# Mutating a minibinder against SepF

The target was the cell division protein SepF from Candidatus Thermoplasmatota.

Target sequence: MAFWRRKRGKYIDLADYEVEEPEVAEAERAVYVVELGDPDQLRKVKELIEREYVVVFDLTPMMENEFGIKKIASELAEAAKDYGGDAAFIDPGRIIMYVPRGMRIRRQRIRLAAE

Starting binder sequence: HLSKEERRKAAFEYYESFDVFIIVNRISKKYKDEDFEMTEEMLEVLRKKAKEVFKKRVKELKEDGGDDEEDLGFLRPQEELNEMEKKVEEALLQ

A model of the two together, with the target as the first chain:
Amino acid sequence: MAFWRRKRGKYIDLADYEVEEPEVAEAERAVYVVELGDPDQLRKVKELIEREYVVVFDLTPMMENEFGIKKIASELAEAAKDYGGDAAFIDPGRIIMYVPRGMRIRRQRIRLAAE
Amino acid sequence: HLSKEERRKAAFEYYESFDVFIIVNRISKKYKDEDFEMTEEMLEVLRKKAKEVFKKRVKELKEDGGDDEEDLGFLRPQEELNEMEKKVEEALLQ
């Protein structure tokens, strides 16, 4: 039977296997930018946090909603606690960055522009 | 016409308010049940205690690491928030 097919090689089995289900398909690292207009919208992108992406939340559409911004910050802090990640404002009140476990946001800013 | 010092203080208070909000919410949820919920008066005491703990922690970090107040006001790491939450709870029991 071996003479009727090419030797078991990557091209017959592995190419067919790996074309269908490559083992590294979900190895992509990505940063998502998500624009939020209210705290309830955070539910729609919770999967990005669960899949351990870096997510930058742009709160510009809701900048006057101080309580809503606090709710979002609180929910992201809870996610960081639950999943072992980190969350911090990179622009206070406007942009919050969430990073997954294995990453940290350093709070000390490196300031290269002299005052 | 705010001075540079007044702008730093206002910015720090703004940043501090997020961490205080998180700690107060965590504690109030922990002690909430069907028959009990913290009153607004108790929540205000809790906010004051949380602010005191945060200011003390920030002072310690500045003495140890030299961080600027503007850097220390960005949502603190969860490990620090957990430690500060415990300190606020302990203060409530006294």

All structures and outcomes here were predicted by computer rather than measured, and real binding may differ.

1. The starting binder served as the first template, the best design so far. The first candidate changed its Leu75 to Met, at a loop position that lay against the target's Ala87, Ala88 and Phe89 and made a backbone hydrogen bond to target Arg107. It scored above the template and replaced it. Met75 kept these contacts and also reached target Ala73, although binder Gln78 lost its hold on target Ala77. The longer, flexible side chain probably fitted better between the target's helix and strand.

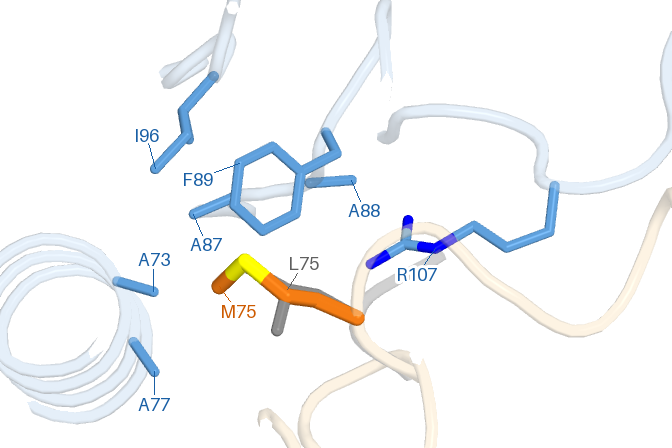
Leu75 to Met, with the old side chain in gray, the new one in orange, and target residues including Ala73, Phe89 and Arg107 in blue. The close-ups each come from a single predicted structure, whose polar contacts are dashed; the text goes by what most predictions agree on, which may be fewer bonds.

2. The next candidate combined Tyr15 to Gln, Phe54 to Val, Glu63 to Lys and Arg76 to Lys. Tyr15 had rested on target Pro92 and Arg76 had grazed target Arg107, while the other two had no lasting target contact. The combination scored below the template. Gln15 still met Pro92, and Lys76 gained a backbone hydrogen bond to Arg107, so the contacts did not explain the decline.

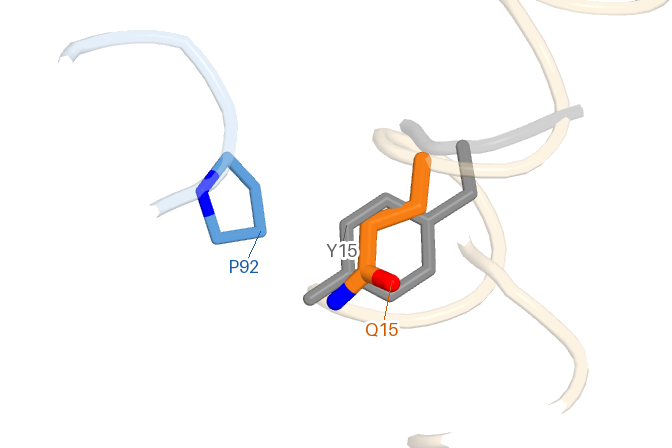
Tyr15 to Gln beside target Pro92.

3. Ala11 to Met, Asp67 to Ile, Arg76 to Leu and Gln78 to Pro came together. Ala11 had no regular partner, Asp67 and Arg76 had brushed target Gln108 and Arg107 respectively, and Gln78 had lain against target Ala80 and Lys81. Scoring above the template, this candidate took its place, carrying all four mutations forward with Met75. Leu76 made a backbone hydrogen bond to Arg107 and Pro78 settled against target Asp86, while Met11 and Ile67 made no consistent contact. Elsewhere, binder Phe21 reached target Lys71, though some contacts lapsed, including that of Met75 with target Ala87. Proline may have steadied the start of the binder's fourth helix, but no mutation could be credited alone.

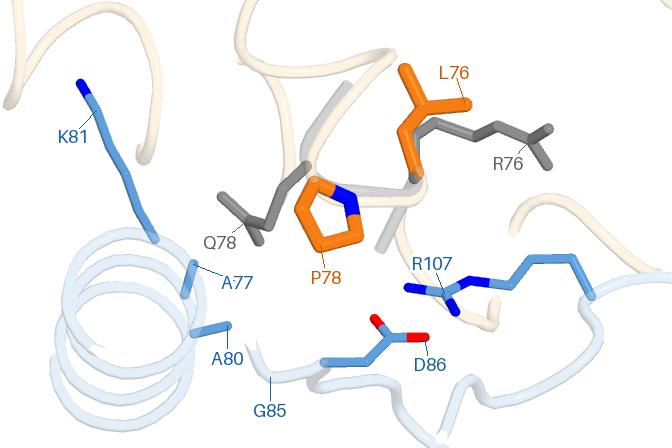
Gln78 to Pro and Arg76 to Leu, with target Ala80, Lys81, Asp86 and Arg107.

4. Arg26 to Glu reversed a charge on the binder's first helix, where the arginine had formed a salt bridge with target Glu78 while lying near target Lys81. The candidate scored far below the template. Glu26 now faced the equally negative Glu78, the binder shifted, and its Asp71 lost contacts with target Arg107 and Arg109. Replacing attraction with repulsion probably disturbed the wider interface.

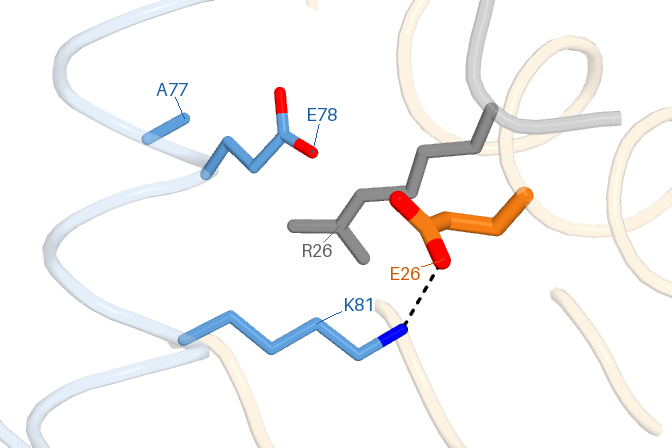
Arg26 to Glu near target Ala77, Glu78 and Lys81.

5. This candidate carried Tyr15 to Phe, Ile22 to Val, Asn25 to Asp and Leu81 to Met. Tyr15 had contacted target Pro92, and Ile22 had covered target Ser74 and Ala77, which Asn25 and Leu81 respectively only skimmed. It scored far below the template. Phe15 and Val22 kept the same partners, Asp25 hydrogen-bonded to Ser74, and Met81 had no stable contact. Binder Arg26, however, lost its salt bridge to target Glu78. The new acid next door may have diverted that arginine, although the four effects could not be separated.

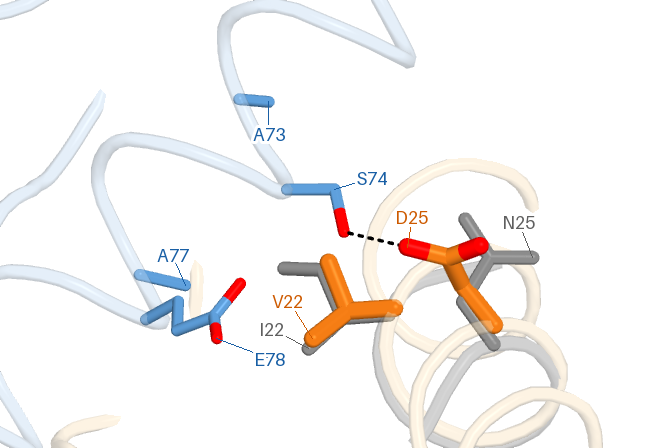
Ile22 to Val and Asn25 to Asp, facing target Ser74, Ala77 and Glu78.

6. Pro78 to Ser altered the binder residue that sat against target Asp86. The result scored below the template. Ser78 made only glancing contact with target Ala77, Ala80, Lys81 and Gly85, and binder Leu76 lost its backbone hydrogen bond to target Arg107. Proline's ring restricts the backbone as neither serine nor the original glutamine can, and it plausibly held the preceding loop in position.

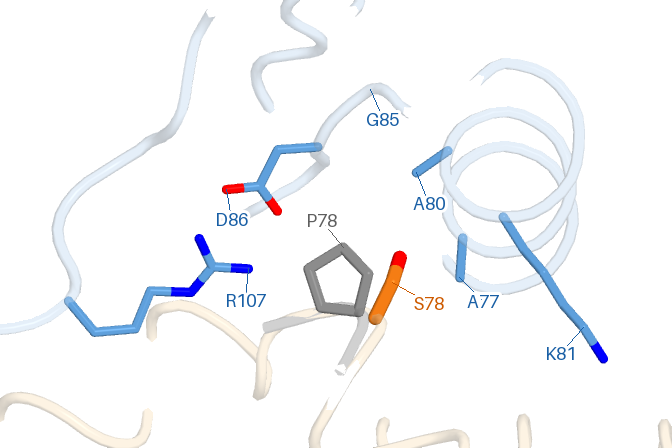
Pro78 to Ser among target Ala77, Ala80, Lys81, Gly85 and Asp86.

7. Glu70 to Arg, Phe74 to Val, Glu79 to Ala and Leu81 to Met were tried next. Phe74 had nestled among target Phe89, Ile90, Arg107 and Arg109, with a hydrogen bond between its backbone and that of Phe89. Glu79 had paired with target Arg104, while Glu70 and Leu81 had lightly touched target Arg111 and Ala77 respectively. This set scored far below the template. Val74 retained the backbone bond but leaned only on Arg107, Ala79 could form no salt bridge, and Arg70 brought positive charge up to Arg111. Reduced packing and poorer charge matching probably both contributed.

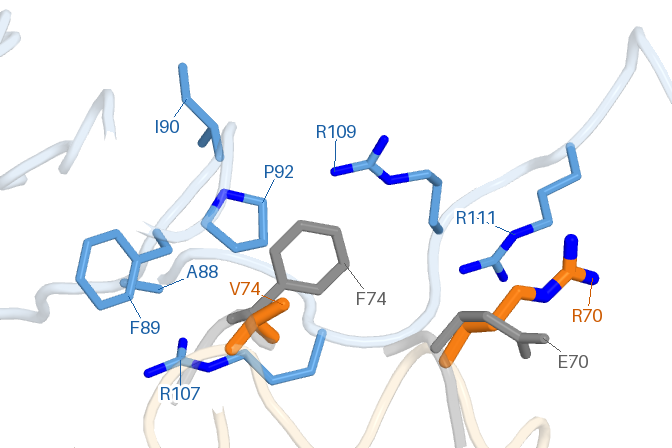
Phe74 to Val and Glu70 to Arg, with target Phe89, Ile90, Arg107, Arg109 and Arg111.

8. Arg26 to His replaced the binder's salt-bridge partner for target Glu78 with a shorter, mostly neutral residue. It scored below the template. His26 hydrogen-bonded to target Ser74 and lay against target Ala77 and Glu78, while binder Lys29 took over the salt bridge. Histidine cost less than glutamate had, suggesting that this position preferred a positive charge and tolerated a neutral residue better than a negative one.

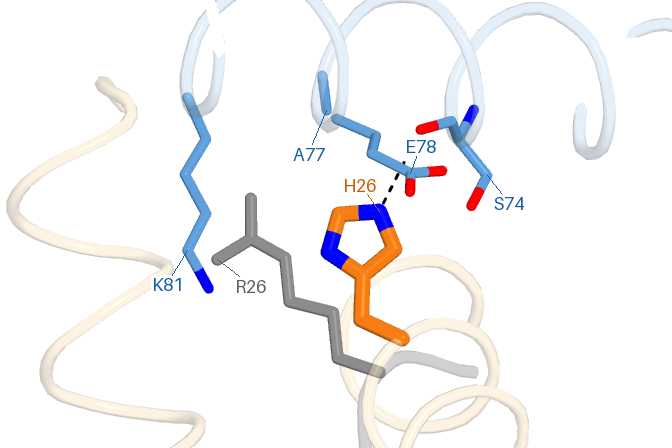
Arg26 to His alongside target Ser74, Ala77, Glu78 and Lys81.

9. Tyr14 to Asn shortened a first-helix residue that had only faint contact with target Glu66, Pro92 and Gly93. The candidate scored below the template. Asn14 brushed Glu66 alone. Binder Arg8 gained a salt bridge to target Asp91, but binder Tyr15 and Phe21 came away from target Pro92 and Lys71 respectively. The large ring may have mattered mainly by positioning its neighbors.

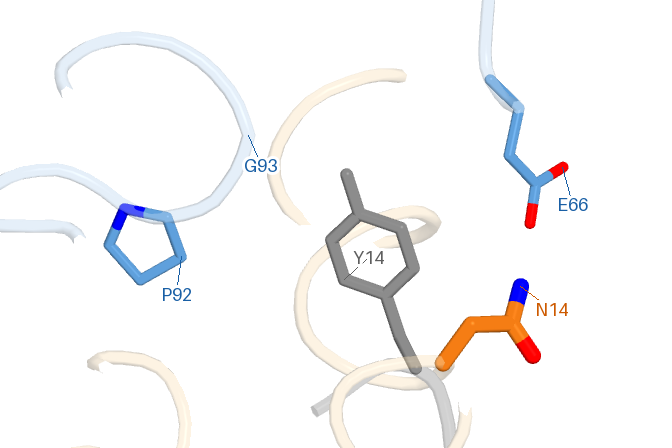
Tyr14 to Asn near target Glu66, Pro92 and Gly93.

10. Leu76 to Gln placed a polar side chain in the binder loop, where leucine had made a backbone hydrogen bond to target Arg107. This mutation scored below the template. Gln76 lost the bond and barely reached Arg107. Because leucine and lysine had supported the bond whereas arginine and glutamine had not, the side chain seemed to act indirectly, perhaps through loop shape, with no simple rule of polarity.

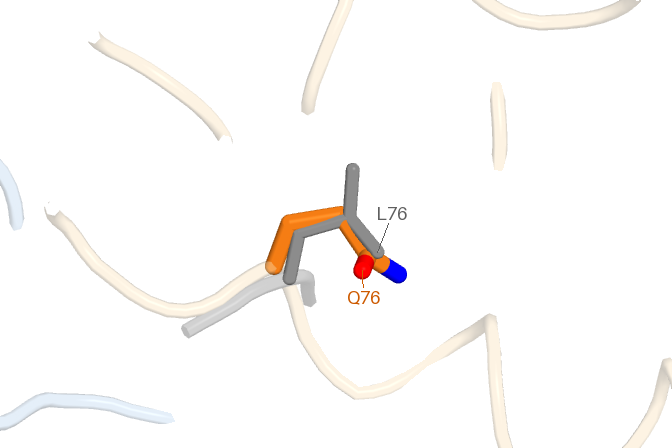
Leu76 to Gln, with no target residue near enough to be shown.

11. Phe74 to Trp enlarged the binder ring that lay among target Phe89, Ile90, Arg107 and Arg109. The candidate scored about level with the template, which was retained. Trp74 preserved that packing and the backbone bond to Phe89, and added a hydrogen bond to the backbone of Arg107. The site apparently had room for either aromatic residue, and the extra bond brought no clear benefit.

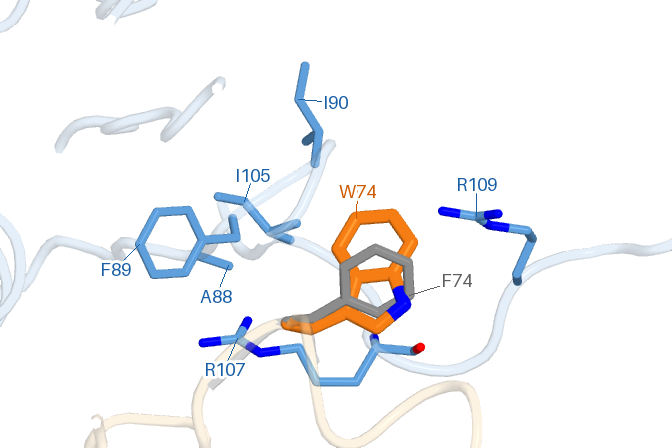
Phe74 to Trp amid target Phe89, Ile90, Arg107 and Arg109.

12. Four aromatic residues changed at once: Tyr15 to Trp, Phe18 to Trp, Phe21 to Leu and Phe74 to Leu. Tyr15 had met target Pro92, and Phe18 had touched target Ile69, Lys70 and Phe89. Phe21 had spanned target Phe67, Lys70, Lys71 and Ser74, while Phe74 had filled its site beside Phe89. Together they scored far below the template. Trp15 stayed on Pro92, but Trp18 lost Ile69, Leu21 kept only Lys70, and Leu74 gave up target Ile90, Arg109 and the backbone bond to Phe89. Thinner packing at several sites was the likely cause.

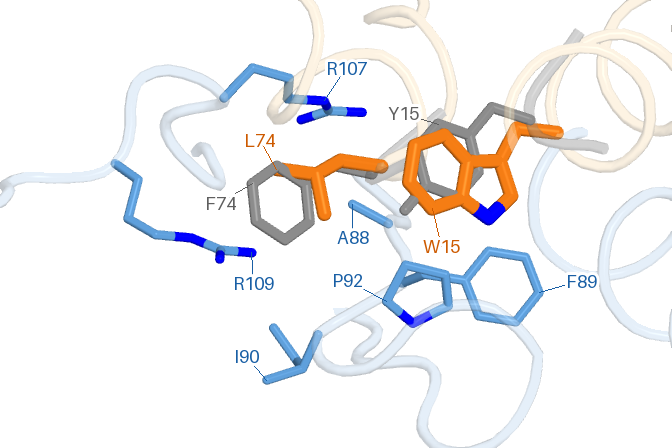
Phe74 to Leu and Tyr15 to Trp, with target Phe89, Ile90, Pro92 and Arg107.

13. Another candidate joined Ile22 to Val, Glu70 to Ile, Asp71 to Ser and Leu81 to Glu. Asp71 had lain against target Arg107 and Gln108, hydrogen-bonded to the backbone of target Arg109 and formed a salt bridge with target Arg111. Ile22 had covered target Ser74 and Ala77, and the other two made only marginal contacts. It scored far below the template. Val22 kept its partners, but Ser71 merely grazed Arg107, and binder Phe74 lost its backbone bond to target Phe89. Removing the aspartate's network was a plausible cause, though Val22, shared with candidate 5, could also have contributed.

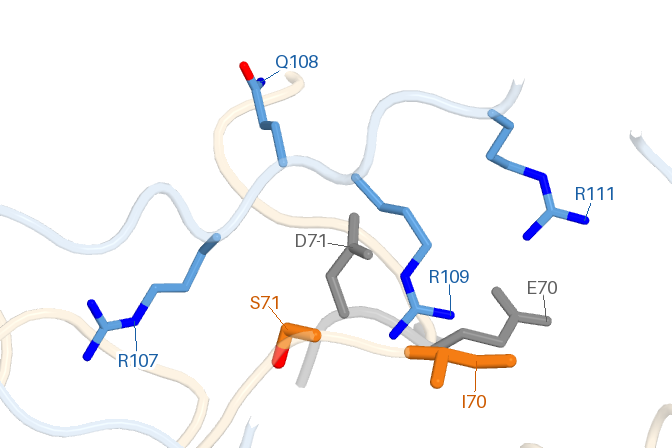
Asp71 to Ser and Glu70 to Ile beside target Arg107, Gln108, Arg109 and Arg111.

14. Phe21 to Leu was then made alone, replacing the ring that stretched across target Phe67, Lys70, Lys71 and Ser74. By itself it scored far below the template. Leu21 touched only Lys70, and a new hydrogen bond from binder Ser17 to that lysine did not compensate. A broad, flat ring seemed to cover this helix face in a way leucine could not, so this mutation might have accounted for much of the decline in candidate 12.

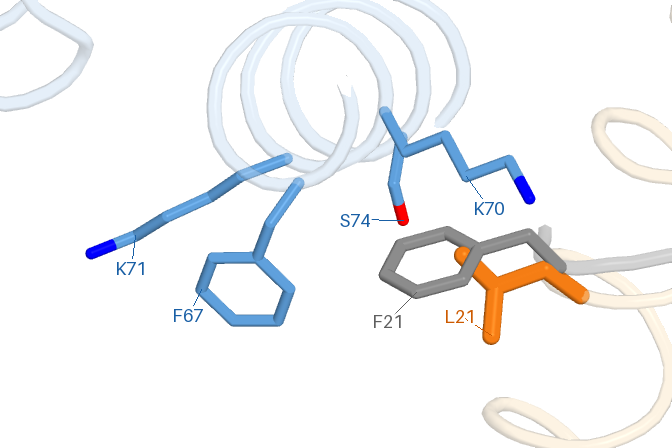
Phe21 to Leu against target Phe67, Lys70, Lys71 and Ser74.

15. Tyr14 to Met, Tyr15 to Asn, Phe74 to Val and Lys86 to Glu followed. Both tyrosines had bordered target Pro92, Phe74 had contacted target Phe89, Ile90, Arg107 and Arg109, and Lys86 had no persistent partner. The candidate scored below the template. Asn15 left Pro92, which binder Met11, Met14 and Val74 now touched. Of its former partners, position 74 kept only Phe89, without the backbone bond, and binder Asp68 and Asp71 lost links to the target's arginines. The new packing around Pro92 may have partly offset these losses.

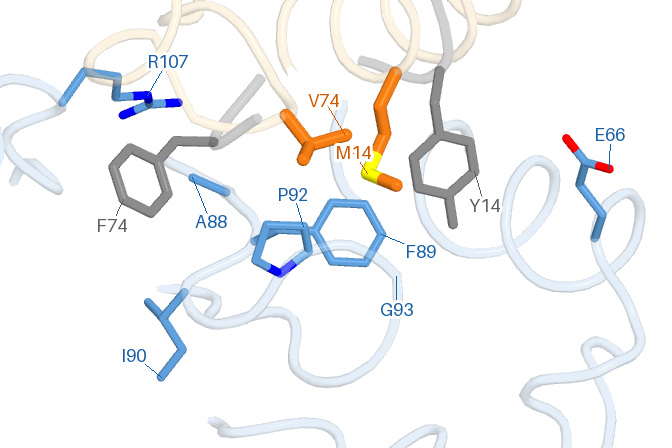
Phe74 to Val and Tyr14 to Met, with target Glu66, Phe89, Pro92 and Arg107.

16. Met75 to Glu introduced a charge where the binder loop had tucked against target Ala73, Phe89 and Ile96. This candidate scored far below the template. It could not be placed reliably on the target, so its contacts were unknown. Burying a carboxylate in a nonpolar pocket that had accepted leucine and methionine was probably too costly.

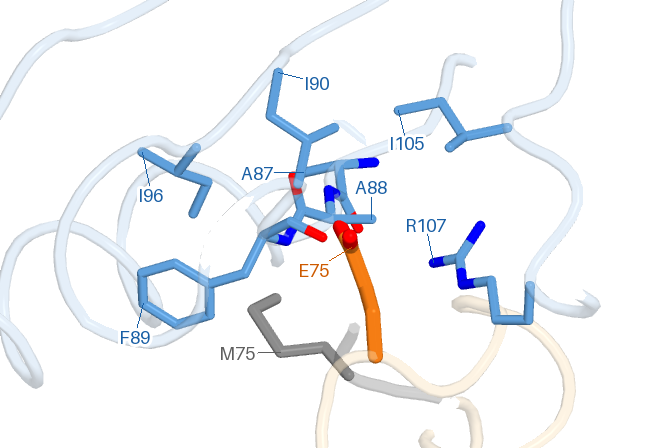
Met75 to Glu, overlaid on the template's pose, with target Ala87, Phe89, Ile96 and Arg107.

17. Tyr14 to Met, Ser28 to Lys, Phe74 to Asp and Lys86 to Glu were combined. Of the old residues, only Phe74 had extensive contact, around target Phe89 and Arg107; Tyr14 had skimmed the target near Pro92, and the others had no steady partners. The combination scored far below the template. No dependable arrangement of the complex was predicted. A small acid in place of the ring at binder position 74 was the likeliest cause, since Met14 and Glu86 had allowed a defined complex in candidate 15, but Lys28 could not be excluded.

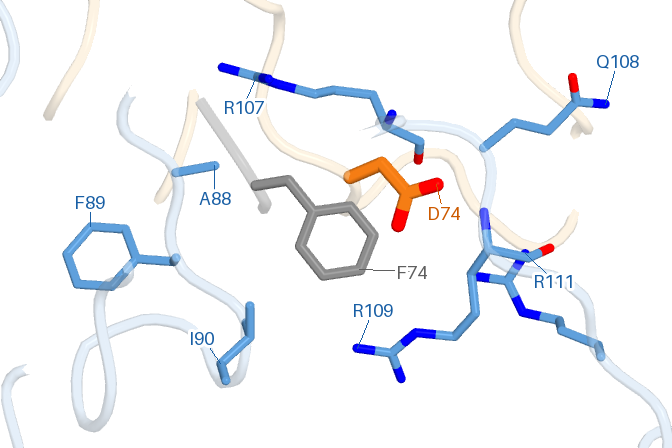
Phe74 to Asp, overlaid on the template's pose, with target Phe89, Ile90, Arg107 and Arg109.

The best design overall was candidate 3, carrying Ala11 to Met, Asp67 to Ile, Leu75 to Met, Arg76 to Leu and Gln78 to Pro. It scored far above the starting binder, and its interface was predicted with confidence.

Final binder sequence: HLSKEERRKAMFEYYESFDVFIIVNRISKKYKDEDFEMTEEMLEVLRKKAKEVFKKRVKELKEDGGIDEEDLGFMLPPEELNEMEKKVEEALLQ

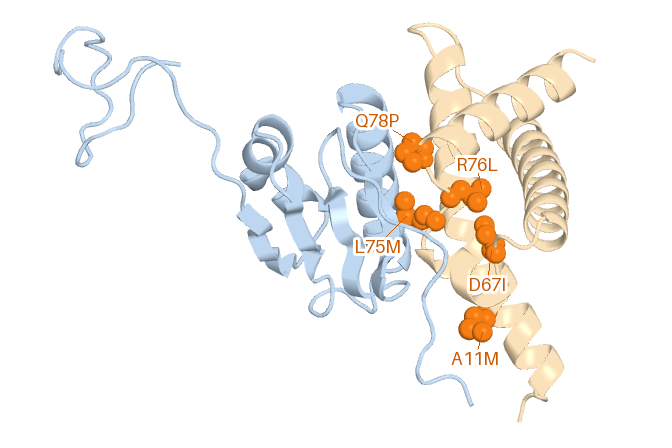
The whole final complex, with the target in pale blue, the binder in pale orange and side chains that differ from the start as orange spheres.

Against this target, the predictions favored a nonpolar center bordered by matched charges. At the center, they preferred an aromatic ring at binder position 21 across the target helix, Phe or Trp at 74 beside target Phe89, and Met at 75 reaching toward target Ala73 and Ile96. Binder Phe18 and Ile22 completed this surface, though neither was varied alone. Tyr14, Leu76 and Pro78 in the binder each outperformed a polar replacement, perhaps by supporting nearby contacts.

Around the edge, the predictions favored Arg at binder position 26 opposite target Glu78. Acidic residues at binder positions 68, 71 and 79 suited target Arg111 and Arg104, although that evidence came from contacts and combined mutations. The changes to avoid were an acid at binder position 26 or 75, leucine in place of the ring at 21 and, less certainly, a nonaromatic residue at 74 or a positive charge facing the target's arginines.